# Editing a nanobody against 7,8-dihydroneopterin aldolase

The target is 7,8-dihydroneopterin aldolase from an Acidobacteriota bacterium: MTDRIIVSGIRFHARHGATRLEREIGVRYFVSVEMEKDLHTSMASDSLEDTVDYAKVHQVVLEVARSEPFYLLETLAGEVAGRLLANFPILAVHVEIRKETPVLDGIVDWVGVKIERRQGDKIPLRGEPS

The starting nanobody, numbered sequentially like the target, is: QVQLQESGGGLVQAGGSLRLSCTYSGQTSSIYAMGWFRQAPGKERETVATITGYYGNTQYADAVKGRFTISRDNAKDTVYLEMNSLKPEDTAVYYCASATYLRGRGEYDNWGQGTQVTVSS

Folding the sequences together gives this model.
């Protein structure tokens, strides 16, 4: 069983979505992340240096949320997952994103996606001189 | 946006040493890689050293291997270039740059203003 660090229920207002109205007015979002990491070392050391600082994780999620707009929830979730894997020593990340009070014909509390991404392959780099 | 500021350049005699610093700020979670690049007068900009990903994988141009060391201090939001055994051929403007992560790729799209390194005989 893999240990996890969780940041649950990060809430923010942001201008993502496939419709122009969503991007002009913004919508309320809920984001939860769960990160797989072996916590044995930090359990013994009680040192922030040996774990994942969840304050920094929260900051990363908000930075992605405040970046250029994403049209699809899964694209936004994928960016959150990718940024977390790039910035923290984790084996995997589980991301849930909800768009609250979506504009649909009828009353729906939220629509959402859940994704999982694992620490993986090298990322291509471009713009590097010779 | 990511902001970069280089420092530490100057005049040094051949065989000498310098340490360049590059502080970064802003939306630093977008940074996937950092690098030092240089451009001598009349030459194209070239890669000197890069540091990539969370684990800090380093790569060096052949011309500087064994003499230069790139390192990163995440607590100070700073990347360093330790330059030893400097040669007149190392004379150039040295630039710090960062590669932004987006949708599974990185791109060097933020560049500092550069710092002059001059190595005299």

Every structure and binding outcome here comes from computation, not measurement.

## Trial 1: G53Y+Y108D

For the G53Y+Y108D variant, predicted affinity declines. In the template, initially the starting design, CDR2's G53 grazes target A86, while CDR3's Y108 packs against target G127 and E128 and shares a backbone hydrogen bond with R126. The variant cannot be placed reliably. Tyrosine may crowd position 53, or aspartate may repel target E128. The template stays.

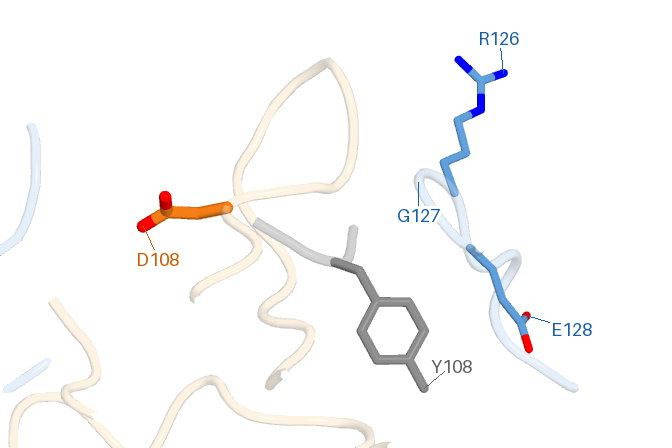
Y108D overlaid on the template's pose near target R126, G127 and E128, with the old side chain gray, the new one orange and target residues blue. Each close-up shows one of several predicted models, with close polar atoms joined by dashes; only those that persist from model to model count as bonds in the text.

## Trial 2: G106L+E107D

The model suggests that G106L+E107D leaves target recognition about the same. In CDR3, L106 keeps glycine's backbone bonds to target P124 and R126 and adds packing on I123 and L125. Binder D107 lies against target R126, as glutamate did, and now forms a salt bridge. Losses elsewhere, including binder Y32's contact with target L125, may offset these gains. Neither edit is kept.

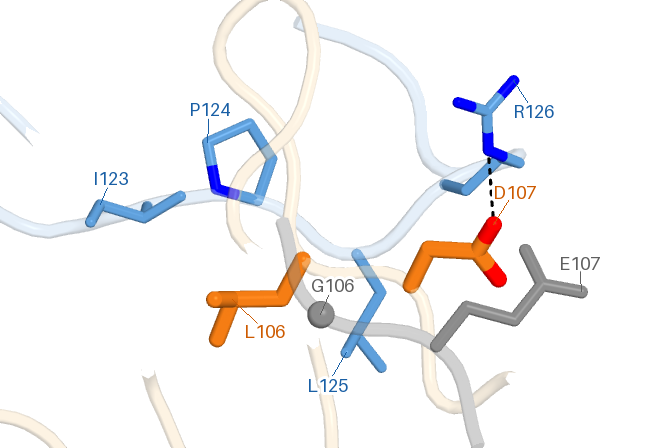
G106L+E107D beside target I123, P124, L125 and R126.

## Trial 3: Y54H+G106S

Compared with the template, Y54H+G106S is computed to be worse. CDR2's Y54 rests on target N87, F88 and P89, with a backbone bond to A86, and binder G106 pairs with the target's backbone. The variant's pose is uncertain. A smaller, more polar histidine might cover that patch poorly, but serine could also be responsible. Both are dropped.

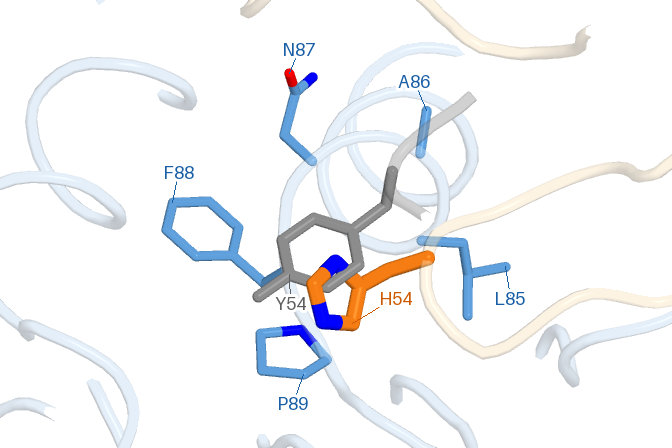
Y54H beside target L85 through P89.

## Trial 4: A33P+L102F

Versus the template, A33P+L102F is predicted to bind worse. CDR1's A33 only brushes target L125, and CDR3's L102 only brushes target E79. No dependable pose emerges. Proline restricts the backbone and phenylalanine needs extra room, so either could disturb its loop. The template is unchanged.

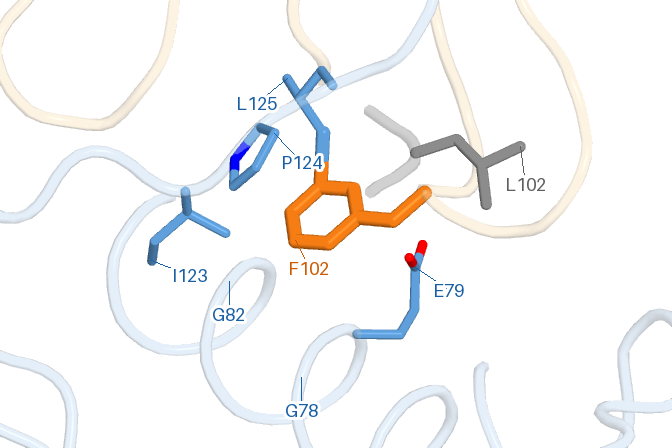
L102F near target G78, E79, G82 and I123 through L125.

## Trial 5: I31L

As a variant of the template, I31L is expected to be about equally effective. CDR1's I31 makes only glancing contact with target N87, and leucine preserves its size and hydrophobicity. The variant lacks a trustworthy pose, however, so a similar outcome need not mean similar contacts. Isoleucine stays.

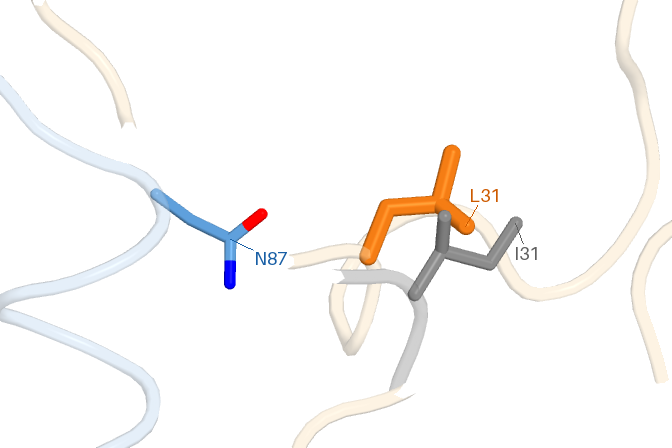
I31L beside target N87.

## Trial 6: Y55P+Y101R

The predicted outcome of Y55P+Y101R is a loss of binding. CDR2's Y55 grazes target P89, while CDR3's Y101 packs against target E79, G82 and I123. The new pose is unresolved. Arginine could in principle pair with target E79, but it gives up a flat packing surface, and proline may distort CDR2. Neither edit is retained.

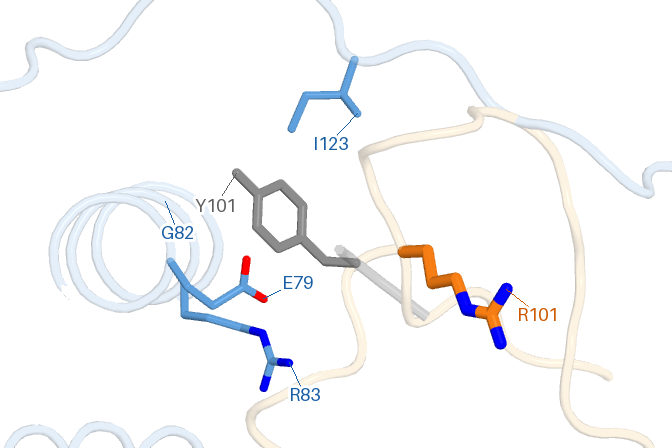
Y101R overlaid on the template's pose near target E79, G82, R83 and I123.

## Trial 7: S29N+A33H

With S29N+A33H, modelled affinity falls. CDR1's S29 touches target V60, hydrogen-bonds to E63 and R83, and reaches N87 through its backbone. With no reliable variant pose, the cause is open: asparagine may miss serine's bonding geometry, or histidine may not fit where binder A33 approaches target L125. The template stands.

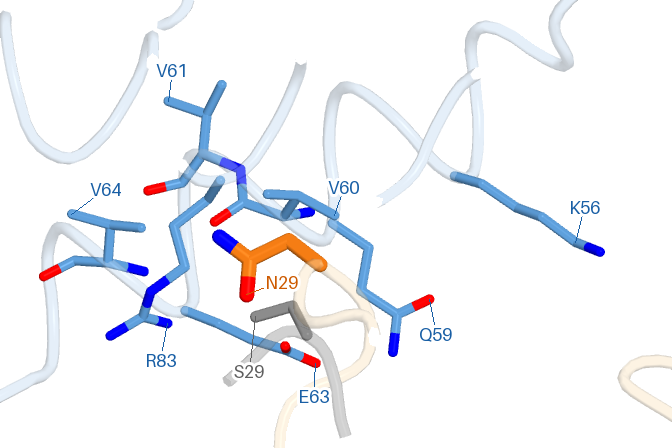
S29N overlaid on the template's pose near target K56, V60, E63 and R83.

## Trial 8: S30G+A33R

The model suggests that S30G+A33R hinders recognition. These CDR1 positions originally make only faint contact with target R83 and L125, respectively, and the variant has no clear placement. Glycine may loosen the loop, while charged arginine is an awkward neighbor for leucine. Both are discarded. Proline, histidine and arginine at binder position 33 all accompany losses, though never alone.

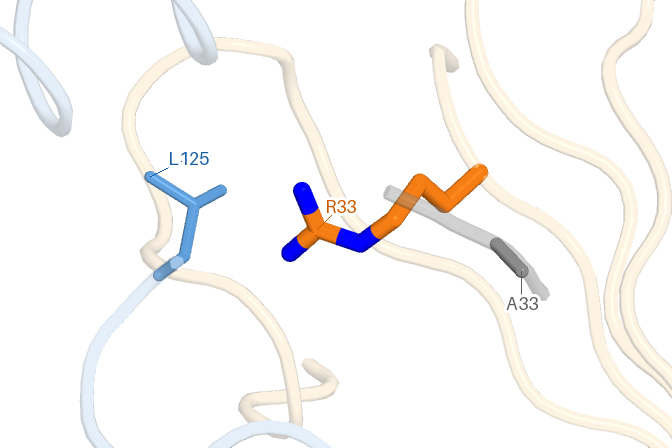
A33R beside target L125.

## Trial 9: T50D

Set against the template, T50D is predicted to do worse. CDR2's T50 sits just within reach of target E128, so aspartate may bring two negative charges together. Without a reliable pose, that remains an inference. Threonine stays.

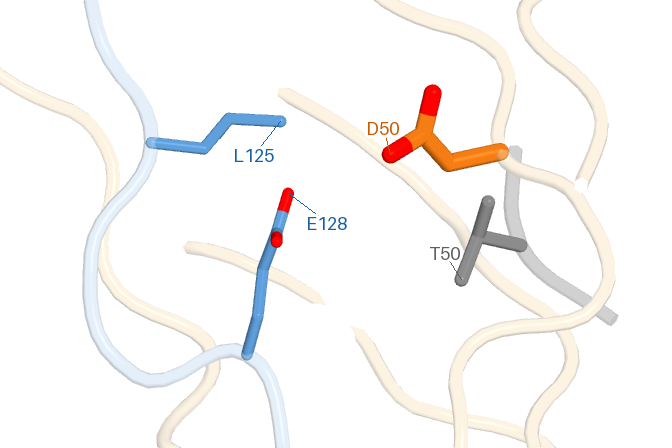
T50D near target L125 and E128.

## Trial 10: G106L

Versus the template, G106L is predicted to bind about equally well. As in trial 2, the binder's leucine packs on target I123 and L125 while preserving the backbone bonds. Binder Y32 again loses target L125, as do S29 and F37 their contacts with target V60 and P129. Leucine seems to redistribute packing without a net benefit, and it is not kept.

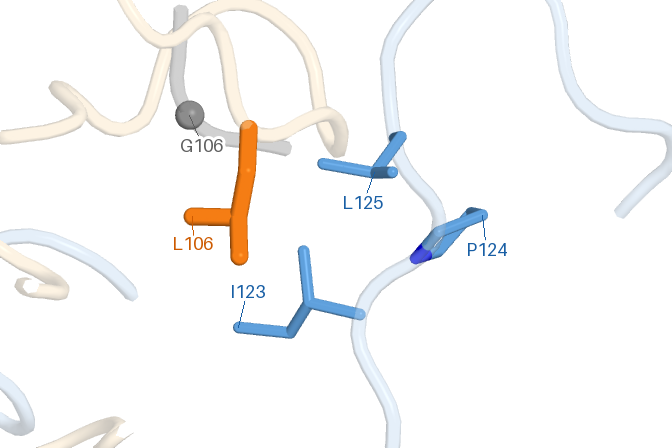
G106L beside target I123, P124 and L125.

## Trial 11: Y54D

As a variant of the template, Y54D is a weaker predicted binder. Here the loss can be assigned to binder position 54 alone. Although the new pose is uncertain, a short, charged aspartate is probably a poor substitute for a ring covering target N87, F88 and P89. Tyrosine stays.

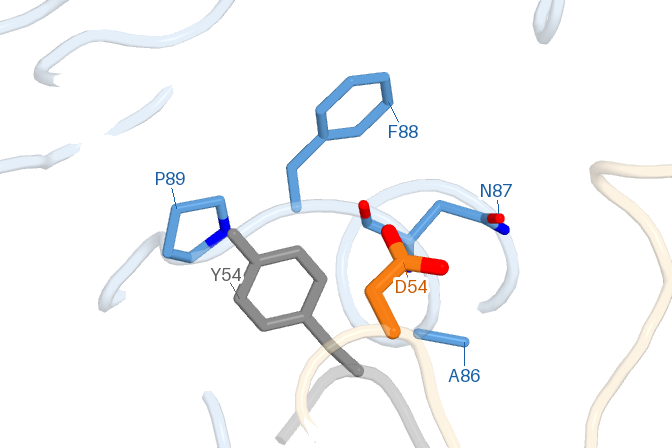
Y54D overlaid on the template's pose near target A86 through P89.

## Trial 12: I31F

The predicted outcome of I31F is a large gain in binding. Where binder I31 merely grazed target N87, F31 hydrogen-bonds to it through its backbone, and the whole pose shifts. Binder S29 gains a backbone bond to target R83, while binder Y54 gains one to target L85 and packs on A86. Framework F37 and R45 leave target P129, and binder S29 leaves target V60.

The ring itself shows no direct packing on the target. It may instead reseat CDR1 in a way that the smaller leucine does not. I31F becomes the template.

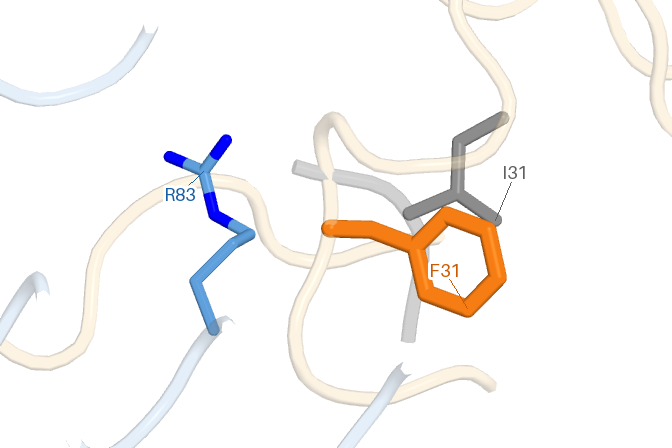
I31F shown with target R83.

## Trial 13: Y54R+Y108G

For Y54R+Y108G, predicted affinity drops sharply. Binder Y54 now covers target A86 through P89, with backbone bonds to L85 and Q119, whereas binder Y108 only skims target L125 through G127. The variant cannot be positioned with confidence. Losing the ring at 54 is a plausible cause, consistent with trials 3 and 11, though glycine may also loosen CDR3. The I31F template stays.

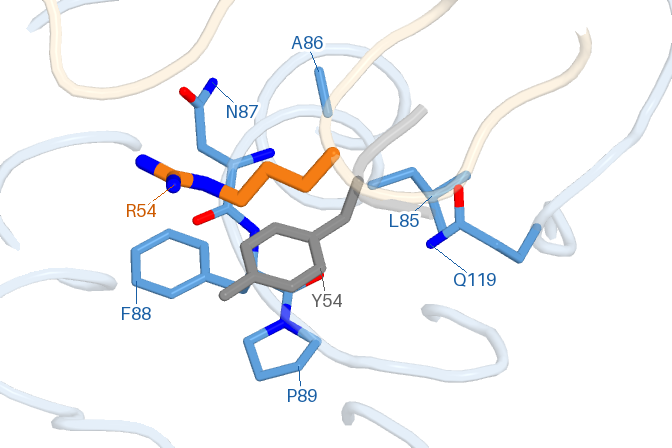
Y54R overlaid on the template's pose near target L85 through P89 and Q119.

## Trial 14: S29Y+Y32V

The model suggests that S29Y+Y32V enhances recognition. Binder Y29 gives up serine's bond to target E63 but spreads across K56, V60, N87 and F88, keeping the backbone bond to R83. Binder V32 packs on target G82 and R83, whereas tyrosine lay on L125. Binder Y101 also trades a bond to target E68 for packing on S67.

A broad ring at 29 and a compact group at 32 may fit the target's helices more closely, but their contributions cannot be separated. Both join the template.

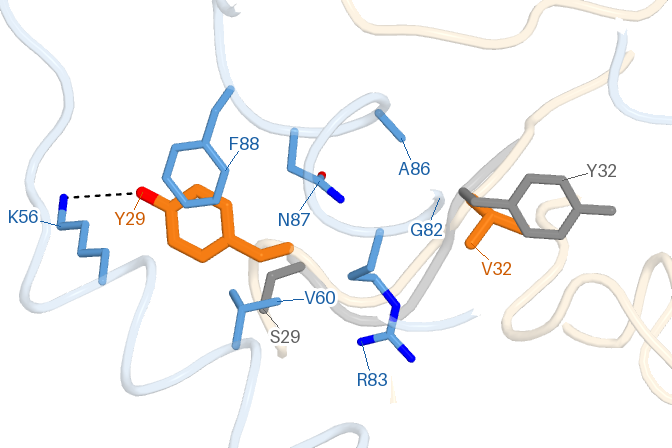
S29Y+Y32V near target K56, V60, G82, R83, A86, N87 and F88.

## Trial 15: T28I+T100S

Relative to the template, T28I+T100S is computed to be roughly equivalent. CDR1 position 28 goes from no steady contact to brushing target N87. CDR3 position 100 bonds to target R83 through its backbone, which serine does just as threonine did. Little changes, and neither edit is adopted.

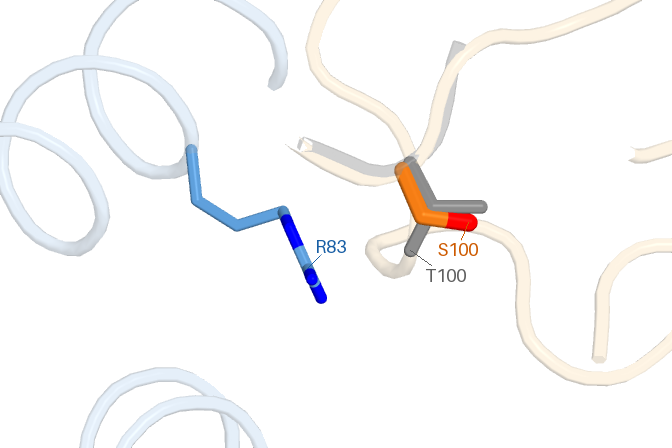
T100S beside target R83.

## Trial 16: A99V+Y108F

Versus the template, A99V+Y108F is predicted to bind better. In CDR3, position 99 still grazes target L125 and position 108 still packs on it. Binder A33 and T50 now pack on that leucine too, and framework D62 gains a backbone bond with target S130. Binder Y29 loses its bond to target R83, and binder L102 leaves target I123.

Adding methyl groups and removing a hydroxyl may give target L125 a more hydrophobic seat, although the edited residues' own contacts explain little. Both edits are kept.

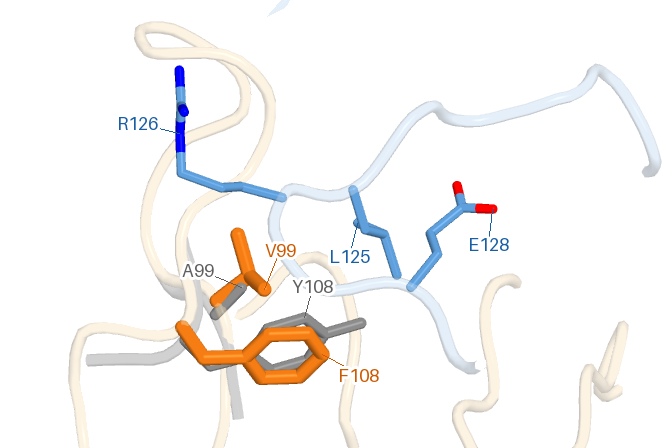
A99V+Y108F near target L125, R126 and E128.

## The design and the target's preferences

The best design carries S29Y+I31F+Y32V+A99V+Y108F. It has a confidently modelled interface and is predicted to bind far better than the start.

Its sequence is: QVQLQESGGGLVQAGGSLRLSCTYSGQTYSFVAMGWFRQAPGKERETVATITGYYGNTQYADAVKGRFTISRDNAKDTVYLEMNSLKPEDTAVYYCASVTYLRGRGEFDNWGQGTQVTVSS

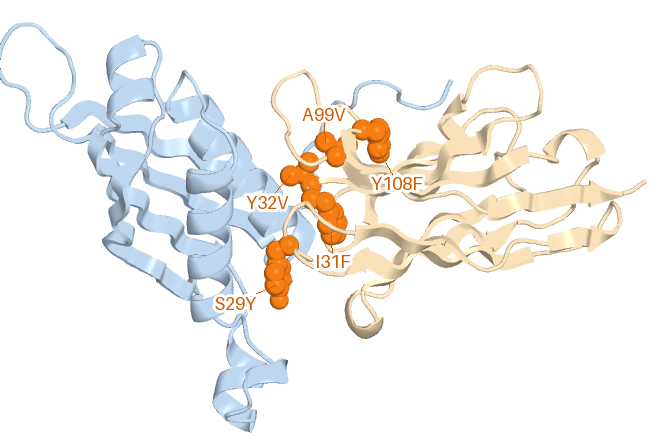
The final complex, with the target pale blue, the binder pale orange and the changed side chains as orange spheres.

The predictions favor aromatic residues in CDR1 and CDR2. Phenylalanine at binder position 31 gives the one improvement traced to a single edit. Tyrosine at 54 suits target A86 through P89, and tyrosine at 29, paired with a compact valine at 32, suits the helical surface around target V60, G82 and R83.

In CDR3, the favored design keeps Y101 against target F70 and E79, and R103 in a salt bridge with target E68. Along the target's C-terminal tail, binder positions 105 and 106 bond to R126 through their backbones, while small or hydrophobic side chains at 33, 50, 99 and 108 surround target L125.

The predictions argue against aspartate at binder positions 50 and 54. More tentatively, because the edits were paired, they disfavor other replacements of Y54, losing the ring at 101 or 108, and proline or bulky polar residues at 33. Extra contacts at 106 and 107 bring no predicted gain.